Editing an antibody Fv against Cas2

The target was Cas2 from Bacillales, a CRISPR-associated endoribonuclease. Its site centered on a helical surface rich in arginine and lysine, bordered by aromatic side chains and a more acidic helical stretch. All effects on binding described here, like the structures behind them, came from a structure prediction model, and none was measured in a laboratory.

Target sequence: MRRYVIVSYDISDPRRWRKVYKIVRGYGTHIQYSVFLCQLTERDEAELRELLLDVIHHSMDQVIFARLGTVQSKAAERNMTCIGRDFVPMDLKGFVF

Starting antibody: VH: QVQLQQSGAEVMKPGASVKISCKGTGYTDTGGFIEWVKQRPGHGLERIGEILSLFGATNYNEKFRGKATFTADKSSKTAYMQLSSLTSEDSAVYYCARESVRNNGMEYWGQGTSVTVSS VL: DVLMTQTPLSLPVSLGDQASISCRSSQSLRDSTGYPTLEWYLQKPGQSPKLLIYKVSNRFSGVPDRFSGSGSGTDFTLKISRVEAEDLGVYYCFQDYVEPSTFGGGTKLEIK

Structure prediction before any mutation:
């Protein structure tokens, strides 16, 4: 079962930021500088959490996982709204040219 | 598929600056860094640094800070490296490479740009 | 900086031989859950480098299965089970785990 998950991170060191970025981009599509929309199984999320724990500074860095609902449900669309620059399907297709 | 086309060879005088371009086509992902690599004759490969055009983020090997400057034009999918205050030690072939978000390896390489600094 | 030391510097072989190239880092590239980014590249004469192996042991798409990578910590090895003419050139290891990212000095695989 695959779910939409917002992964947002605040990494204080540029070298650690680079490592976190390279890990998270393997699991989703960027929507903002340090915010990704990911489609994760429970296994994918467990792997991602383990990889990030190995890289982040436990007292200086933060990673937030916000689960939005399954890929097949309409919950993600209902649970996420945007003002300003449009967030919508263009960003979700960013990895496909 | 993905191709990286670099600008042509340059012959330069000491003290000048040169700007090398790296134009990409056929990208299937947008989140990979463009890496810059130096190869002097008779020497191995040396990583200069990288740029992520998506956000304009740059990382430099400290050895090249002040020597190399990275920029990118996202609309034309072109990355640039400027080398300043050229000396004979800057005579080399310079490669751009694009990493894959799937494996983090430098999967795609440009053909190389020869820079010759004549004394 | 992490120094990547390759041995041998030159490896003369006959076609069909097994070849083994060593890459040693000056500090541990820990292969725990941190996924060390240790890669191998081949540069054939007059060509750009090509990716062979990523994350220590994974063959890149299209790389023949006669190539294998292994190792952990500070010691890494690239093996070629039966050398073919297309395998000749200079092999580089590369670490992207500790900034700044660094290449090994290269190993030239050449005919005896």
């Amino acid at each position: 079962m695959r779910r939409y998950v917002i992964v947002s991170y605040d990494i204080s060191d540029p070298r650690r930021w680079r490592k976190v970025y390279k890990i998270v981009r393997g699991y989703g599509t960027h929507i903002q500088y340090s915010v990704f929309l990911c489609q994760l199984t429970e296994r994918d999320e467990a792997e991602l959490r383990e990889l990030l724990l190995d890289v982040i500074h436990h007292s200086m860095d933060q990673v937030i996982f916000a689960r939005l609902g399954t890929v097949q449900s309409k919950a993600a669309e209902r649970n996420m709204t945007c003002i300003g620059r449009d967030f919508v399907p263009m960003d979700l297709k960013g990895f496909v040219f | 598929q993905v191709q990286l086309q670099q600008s042509g060879a340059e012959v330069m005088k000491p003290g000048a600056s040169v700007k090398i371009s790296c134009k990409g086509t056929g990208y299937t992902d947008t989140g990979g860094f463009i890496e810059w690599v130096k190869q002097r004759p008779g020497h191995g490969l040396e990583r200069i640094g990288e740029i992520l055009s998506l956000f304009g983020a740059t990382n430099y090997n400290e050895k090249f800070r002040g020597k190399a400057t990275f920029t990118a034009d996202k609309s034309s999918k072109t990355a640039y490296m400027q080398l300043s205050s050229l000396t004979s030690e800057d005579s080399a072939v310079y490669y751009c490479a694009r990493e894959s978000v799937r494996n983090n390896g430098m999967e795609y390489w440009g053909q190389g740009t020869s820079v010759t600094v004549s004394s | 900086d992490v120094l990547m030391t390759q041995t041998p510097l030159s490896l003369p072989v006959s076609l069909g031989d097994q070849a083994s190239i060593s890459c040693r880092s000056s500090q541990s590239l820990r292969d725990s859950t941190g996924y060390p980014t240790l890669e191998w590249y081949l540069q054939k004469p007059g060509q750009s480098p090509k990716l062979l192996i990523y994350k220590v042991s994974n063959r890149f798409s299209g790389v023949p299965d006669r190539f294998s990578g292994s190792g952990s910590g500070t010691d890494f090895t690239l093996k070629i089970s039966r050398v073919e003419a297309e395998d000749l050139g200079v092999y580089y290891c590369f670490q992207d785990y500790v900034e700044p990212s660094t290449f090994g000095g290269g190993t030239k695989l050449e005919i005896k």

Residues were numbered sequentially along each chain, without an antibody numbering scheme. In the starting model, heavy-chain E50 and E99 and light-chain D96 and E99 formed salt bridges with a basic patch made of target R18, K22 and R25. Beside them, heavy-chain F33 and L52 lay against target Y21. Each mutant was built from, and compared with, the best design so far, called the reference. The starting antibody was the first reference.

The first mutant combined heavy-chain F33W with light-chain D96V, and computed binding went down sharply. F33, in CDR-H1, had rested against target Y21 and K22, while D96, in CDR-L3, had formed salt bridges with target R18 and K22. The model could not place the mutant with confidence, so its new contacts were unknown. Tryptophan may have been too bulky, and valine removed a charge that suited the basic patch, but the two effects could not be separated.

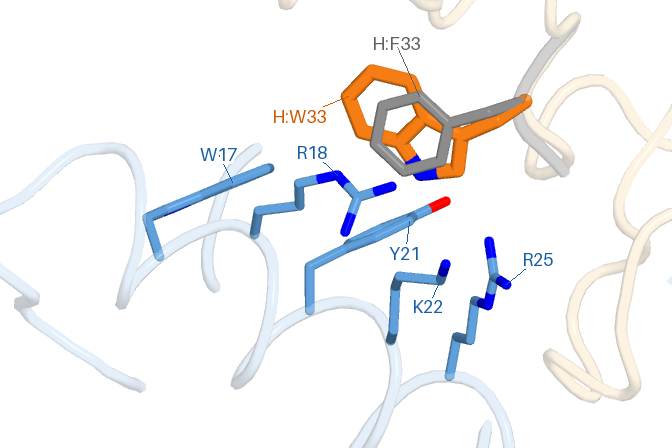
Heavy-chain F33W laid onto the reference pose near target R18, Y21 and K22, with the old side chain gray, the new one orange and target residues blue. These views use one predicted model apiece and draw its polar contacts as dashes; the text follows the consensus of the predictions, so the two can differ.

Heavy-chain D29V, E50D and L52M together ranked far worse than the reference. D29, in CDR-H1, had made no lasting contact. In CDR-H2, E50 had paired with target R18 and L52 had touched target Y21. No reliable arrangement emerged for the mutant. Aspartate keeps the charge of glutamate with less reach, and methionine is more flexible than leucine, so either CDR-H2 edit could have loosened the fit.

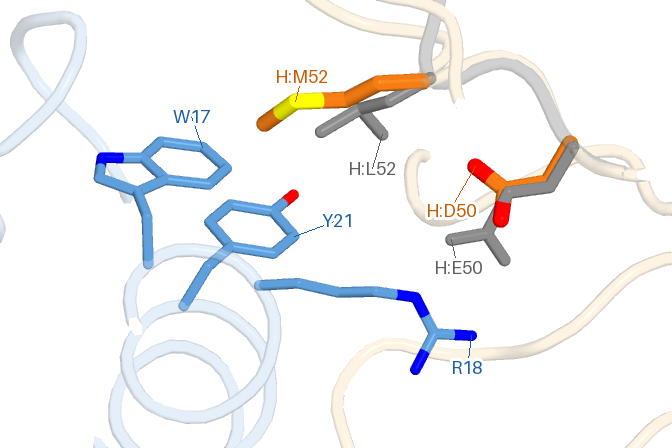
Heavy-chain E50D and L52M laid onto the reference pose, with target W17, R18 and Y21.

The next mutant, heavy-chain G32A and E99Q with light-chain D96K, was predicted to be strongly deleterious. G32, in CDR-H1, had only grazed target R25, but E99, in CDR-H3, had formed salt bridges with target K22 and R25. The edits neutralized that acid and turned light-chain position 96 positive beside target R18 and K22. Lost attraction and added repulsion were a plausible cause, although the mutant's placement was too uncertain to show it.

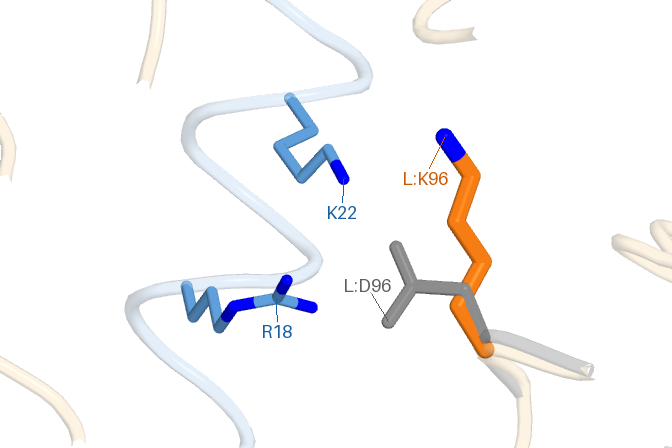
Light-chain D96K laid onto the reference pose, with target R18 and K22.

For heavy-chain Y27R and G32N with light-chain S101Y, the predicted effect was negative. In CDR-H1, position 27 still had no steady partner and position 32 still only brushed target R25. In CDR-L3, the new tyrosine lay against target R18 and hydrogen-bonded to it, where serine had hardly reached, and heavy-chain F33 also met R18. However, light-chain E99 lost its packing and salt bridge with that arginine, and heavy-chain F55 lost target Q32. The new contacts may have come at the expense of existing ones.

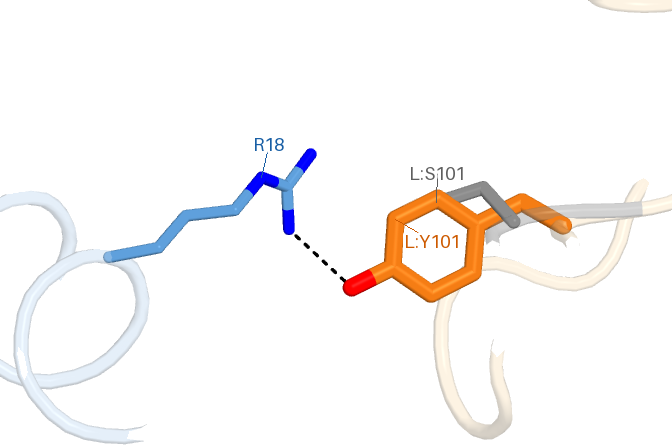
Light-chain S101Y beside target R18.

Heavy-chain Y27K, F55Y and V101I were predicted to boost binding. In CDR-H2, F55 had contacted target H30, Q32 and Y33. Tyrosine, an aromatic ring with an added hydroxyl, kept H30 and Y33, exchanged Q32 for W17 and hydrogen-bonded to H30. K27 reached target F95, and the larger I101 in CDR-H3 added target L92 and K93 to its contact with R25. The pose shifted, bringing heavy-chain F33 against target R18 and light-chain R30 into a salt bridge with target D54. No single edit could be credited, and all three were carried into the new reference.

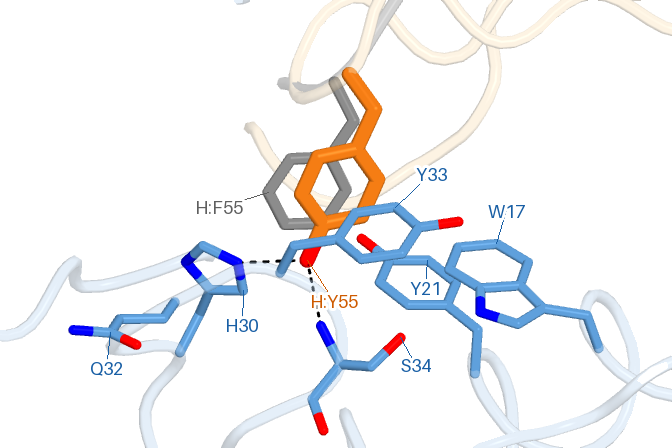
Heavy-chain F55Y among target W17, H30, Q32 and Y33.

With heavy-chain E99D and light-chain T37P, computed binding went up. The shorter acid kept the salt bridges to target K22 and R25, while position 37, in CDR-L1, had no steady contact before or after. As the pose shifted, heavy-chain N104 and light-chain S32 gained hydrogen bonds to the backbone of target K22 and E50, respectively. Heavy-chain I101 let go of target L92 and K93, and light-chain E99 no longer packed against target R18. Aspartate may have drawn CDR-H3 closer, or proline may have steadied CDR-L1. Both edits entered the reference.

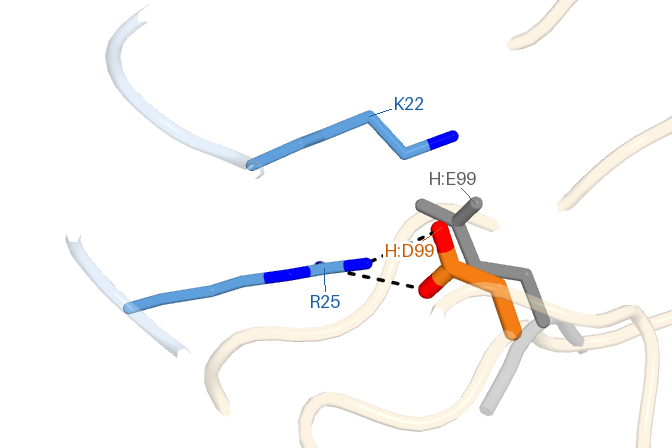
Heavy-chain E99D with target K22 and R25.

Heavy-chain A57R alone ranked worse. This CDR-H2 alanine had had no regular partner on the target. Arginine lay against target G26 and Y27 and formed salt bridges with target D44 and E47, but with the antibody in a different pose. The added positive charge apparently favored an acidic surface, at the cost of the earlier fit.

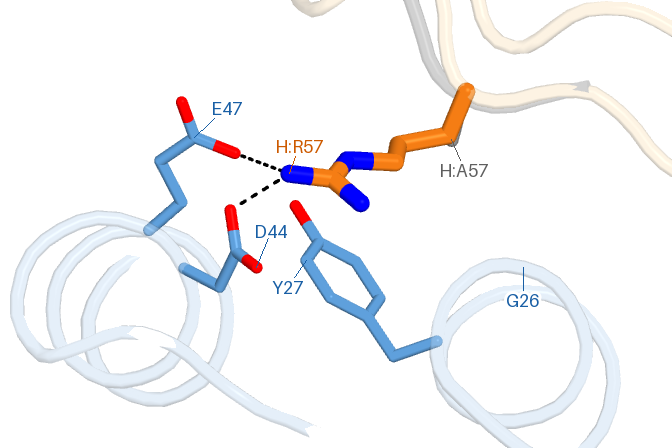
Heavy-chain A57R with target G26, Y27, D44 and E47, the reference laid onto the new pose.

Heavy-chain T30S, G32Y and I101V were predicted to diminish binding greatly. T30, in CDR-H1, had lacked a steady contact, G32 had skimmed target R25, and I101 had packed against it. The mutant had no dependable pose. Since the starting antibody had accommodated valine at 101, suspicion fell on the large ring replacing glycine, though that edit was never tested alone.

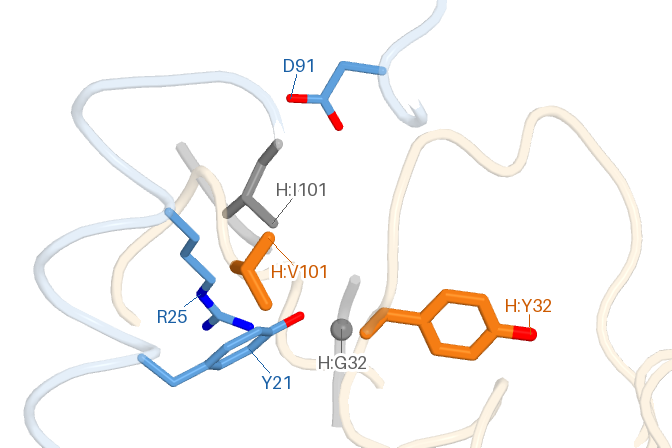
Heavy-chain I101V and G32Y laid onto the reference pose, with target Y21, R25 and D91.

The predicted effect of heavy-chain E50R, Y55S and D99T was strongly negative. E50 had paired with target R18, D99 with target K22 and R25, and Y55 had lain among target W17, H30 and Y33. The edits reversed one charge, removed another and took away an aromatic ring. Any of these could explain why the model failed to settle on a complex.

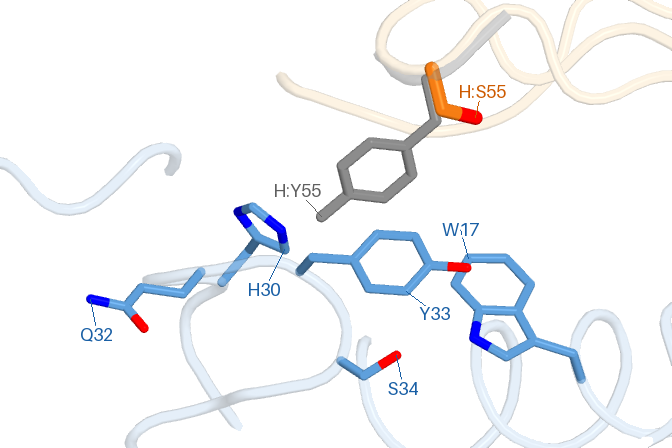
Heavy-chain Y55S laid onto the reference pose, with target W17, H30 and Y33.

A mutant carrying heavy-chain L54I and I101M with light-chain S32P ranked far worse. L54, in CDR-H2, had touched target H30, and I101 had touched target R25. S32, in CDR-L1, had hydrogen-bonded to the backbone of target E50 and, through both its side chain and its backbone, to target D54. Proline has neither a hydroxyl nor a backbone amide hydrogen, which made it a likely contributor. Without a trustworthy pose, the two hydrophobic swaps could not be cleared either.

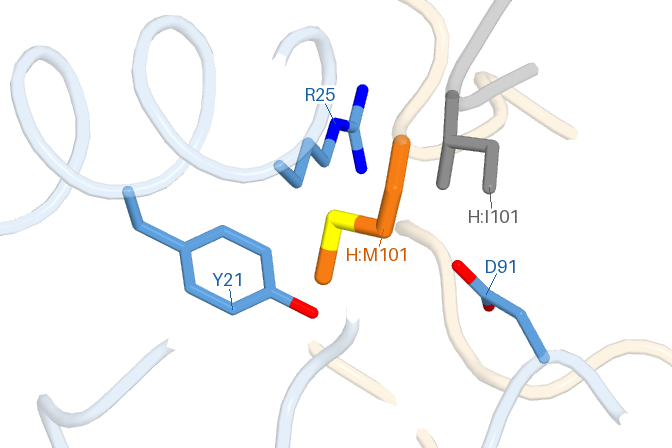
Heavy-chain I101M laid onto the reference pose, with target Y21, R25 and D91.

Light-chain E99D, on its own, was predicted to be beneficial. This CDR-L3 residue kept its contact with target R15 but gave up its salt bridge with target R18. The pose shifted: heavy-chain E35 switched its salt bridge from target R18 to K22, heavy-chain E50 gained one with K22, and heavy-chain T28 met target V96. The benefit therefore seemed indirect, with the shorter side chain letting other acids rearrange around the basic patch. This mutant became the reference.

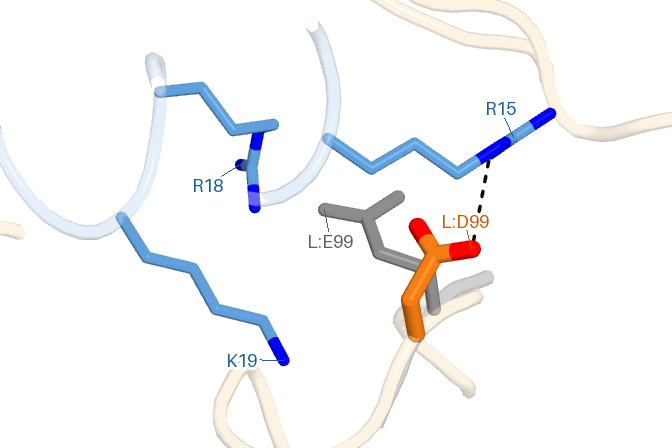
Light-chain E99D with target R15, R18 and K19.

Heavy-chain A57R was tried again on this reference, and computed binding went down steeply. Where alanine had made no stable contact, arginine once more met target G26 and Y27 and paired with target D44 and E47 in a different pose. The repeat suggested that new salt bridges were poor compensation for moving the whole interface.

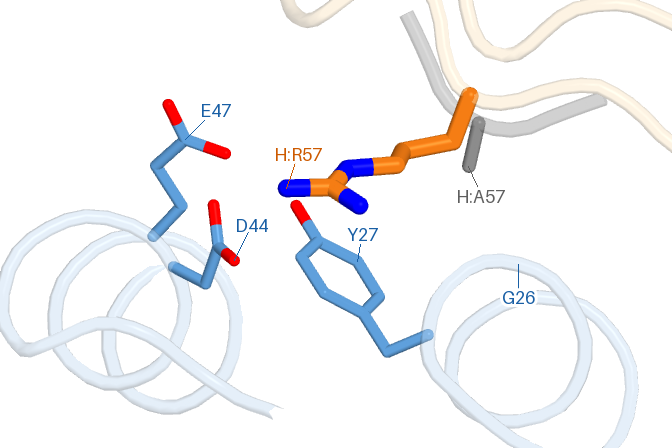
Heavy-chain A57R near target G26, Y27, D44 and E47, the reference laid onto the new pose.

The single edit heavy-chain F33Y was predicted to be highly deleterious. Phenylalanine had nestled among target R18, Y21 and K22, whereas the tyrosine mutant could not be placed reliably. Only a hydroxyl had been added, so this central spot probably lacked either room or a polar partner for it. Tight space would also fit the earlier mutant containing F33W.

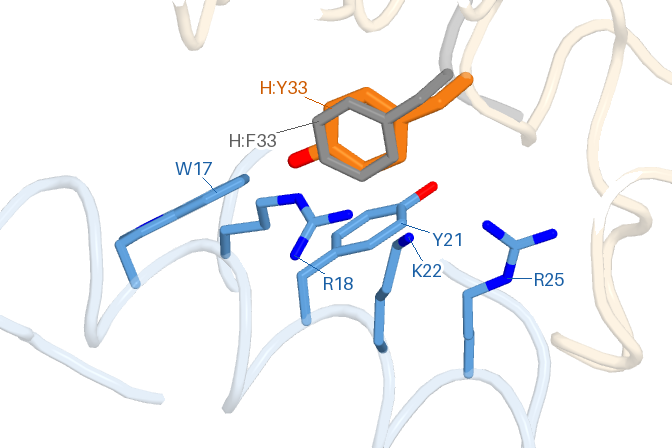
Heavy-chain F33Y laid onto the reference pose, with target R18, Y21 and K22.

Pairing heavy-chain F33Y with light-chain G34K had a large negative predicted effect. G34, in CDR-L1, had held no steady contact, and the model again found no convincing pose. Disturbed packing around heavy-chain position 33 could account for this, so the mutant showed only that the lysine offered no rescue.

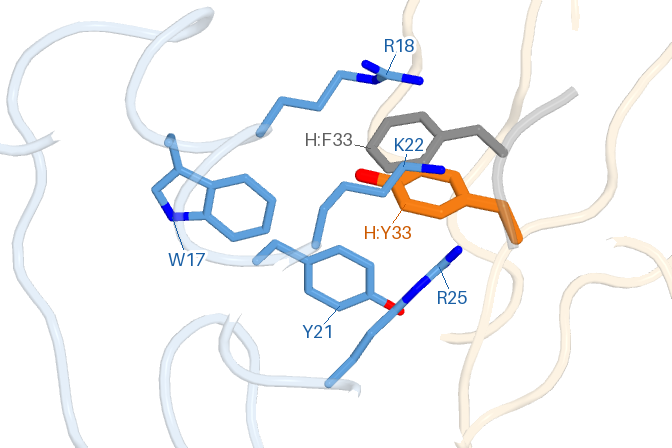
Heavy-chain F33Y from the double mutant, laid onto the reference pose near target R18, Y21 and K22.

Heavy-chain A57R with light-chain S32N ranked far worse. The antibody again took a different pose, with R57 against target G26 and Y27 and paired with target D44. Light-chain position 32 left target E50 and D54, and instead touched target Y33 and hydrogen-bonded to it through its own backbone. Because A57R alone had also changed the pose, little could be concluded about the asparagine.

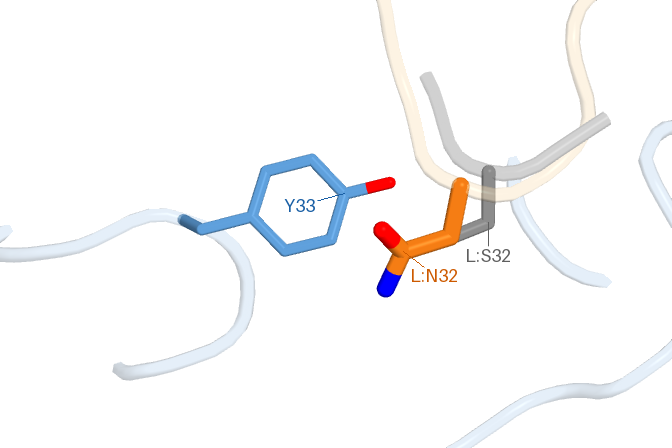
Light-chain S32N with target Y33, the reference laid onto the new pose.

Heavy-chain N59D was predicted to diminish binding substantially. In CDR-H2, asparagine had lain against target R18, and aspartate kept that contact while adding salt bridges to target R15 and R18. Yet the pose shifted, and heavy-chain T28, S53 and L54 lost their packing on target V96, F97 and H30, respectively. A locally attractive charge seemed to have pulled the antibody away from contacts that mattered more.

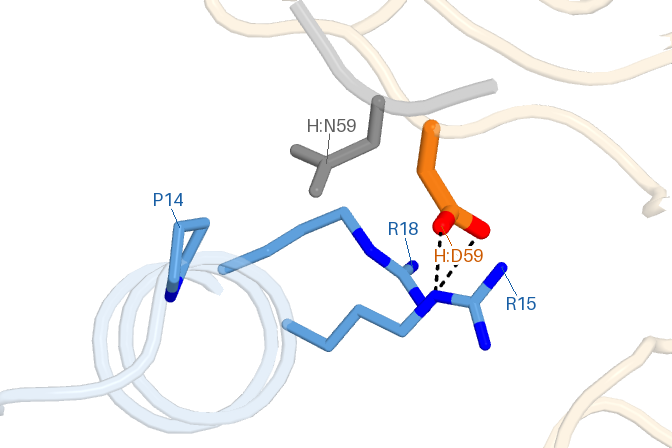
Heavy-chain N59D with target P14, R15 and R18.

The best design overall was the reference established by light-chain E99D, and it ranked far better than the starting antibody, with a confidently predicted interface. It carried heavy-chain Y27K, F55Y, E99D and V101I, and light-chain T37P and E99D.

Final antibody: VH: QVQLQQSGAEVMKPGASVKISCKGTGKTDTGGFIEWVKQRPGHGLERIGEILSLYGATNYNEKFRGKATFTADKSSKTAYMQLSSLTSEDSAVYYCARDSIRNNGMEYWGQGTSVTVSS VL: DVLMTQTPLSLPVSLGDQASISCRSSQSLRDSTGYPPLEWYLQKPGQSPKLLIYKVSNRFSGVPDRFSGSGSGTDFTLKISRVEAEDLGVYYCFQDYVDPSTFGGGTKLEIK

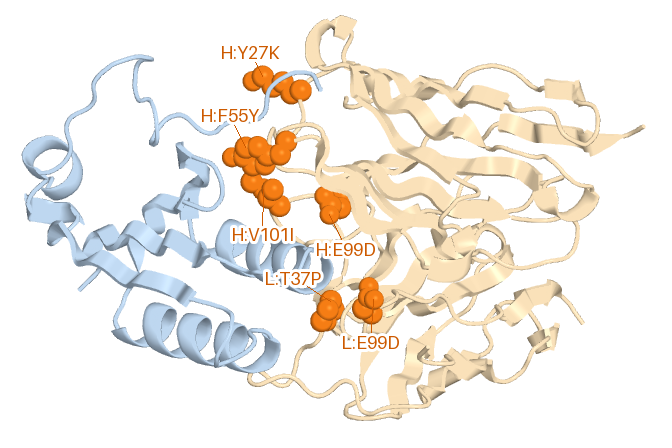
The whole final complex, with the target pale blue, the antibody pale orange and the side chains that differ from the start as orange spheres.

Against this target, the predictions favored well-placed acids facing target R18, K22 and R25, supplied by heavy-chain E35, E50 and D99 and light-chain D96. Aspartate was preferred to glutamate at light-chain 99, beside target R15. They also favored close nonpolar packing from the heavy chain: phenylalanine at 33 and leucine at 52 against target Y21, and leucine at 54 and tyrosine at 55 around target H30. At the edge, light-chain S32 supplied hydrogen bonds to target E50 and D54. Of these choices, only heavy-chain F33 and light-chain D99 were tested by single edits.

The predictions disfavored enlarging heavy-chain F33, placing arginine at heavy-chain 57 and adding an acid at heavy-chain 59. Combinations that removed or reversed the central negative charges, replaced heavy-chain G32 or changed light-chain S32 also ranked worse. Above all, they favored keeping the charge network and the surrounding packing intact together over gaining an extra salt bridge.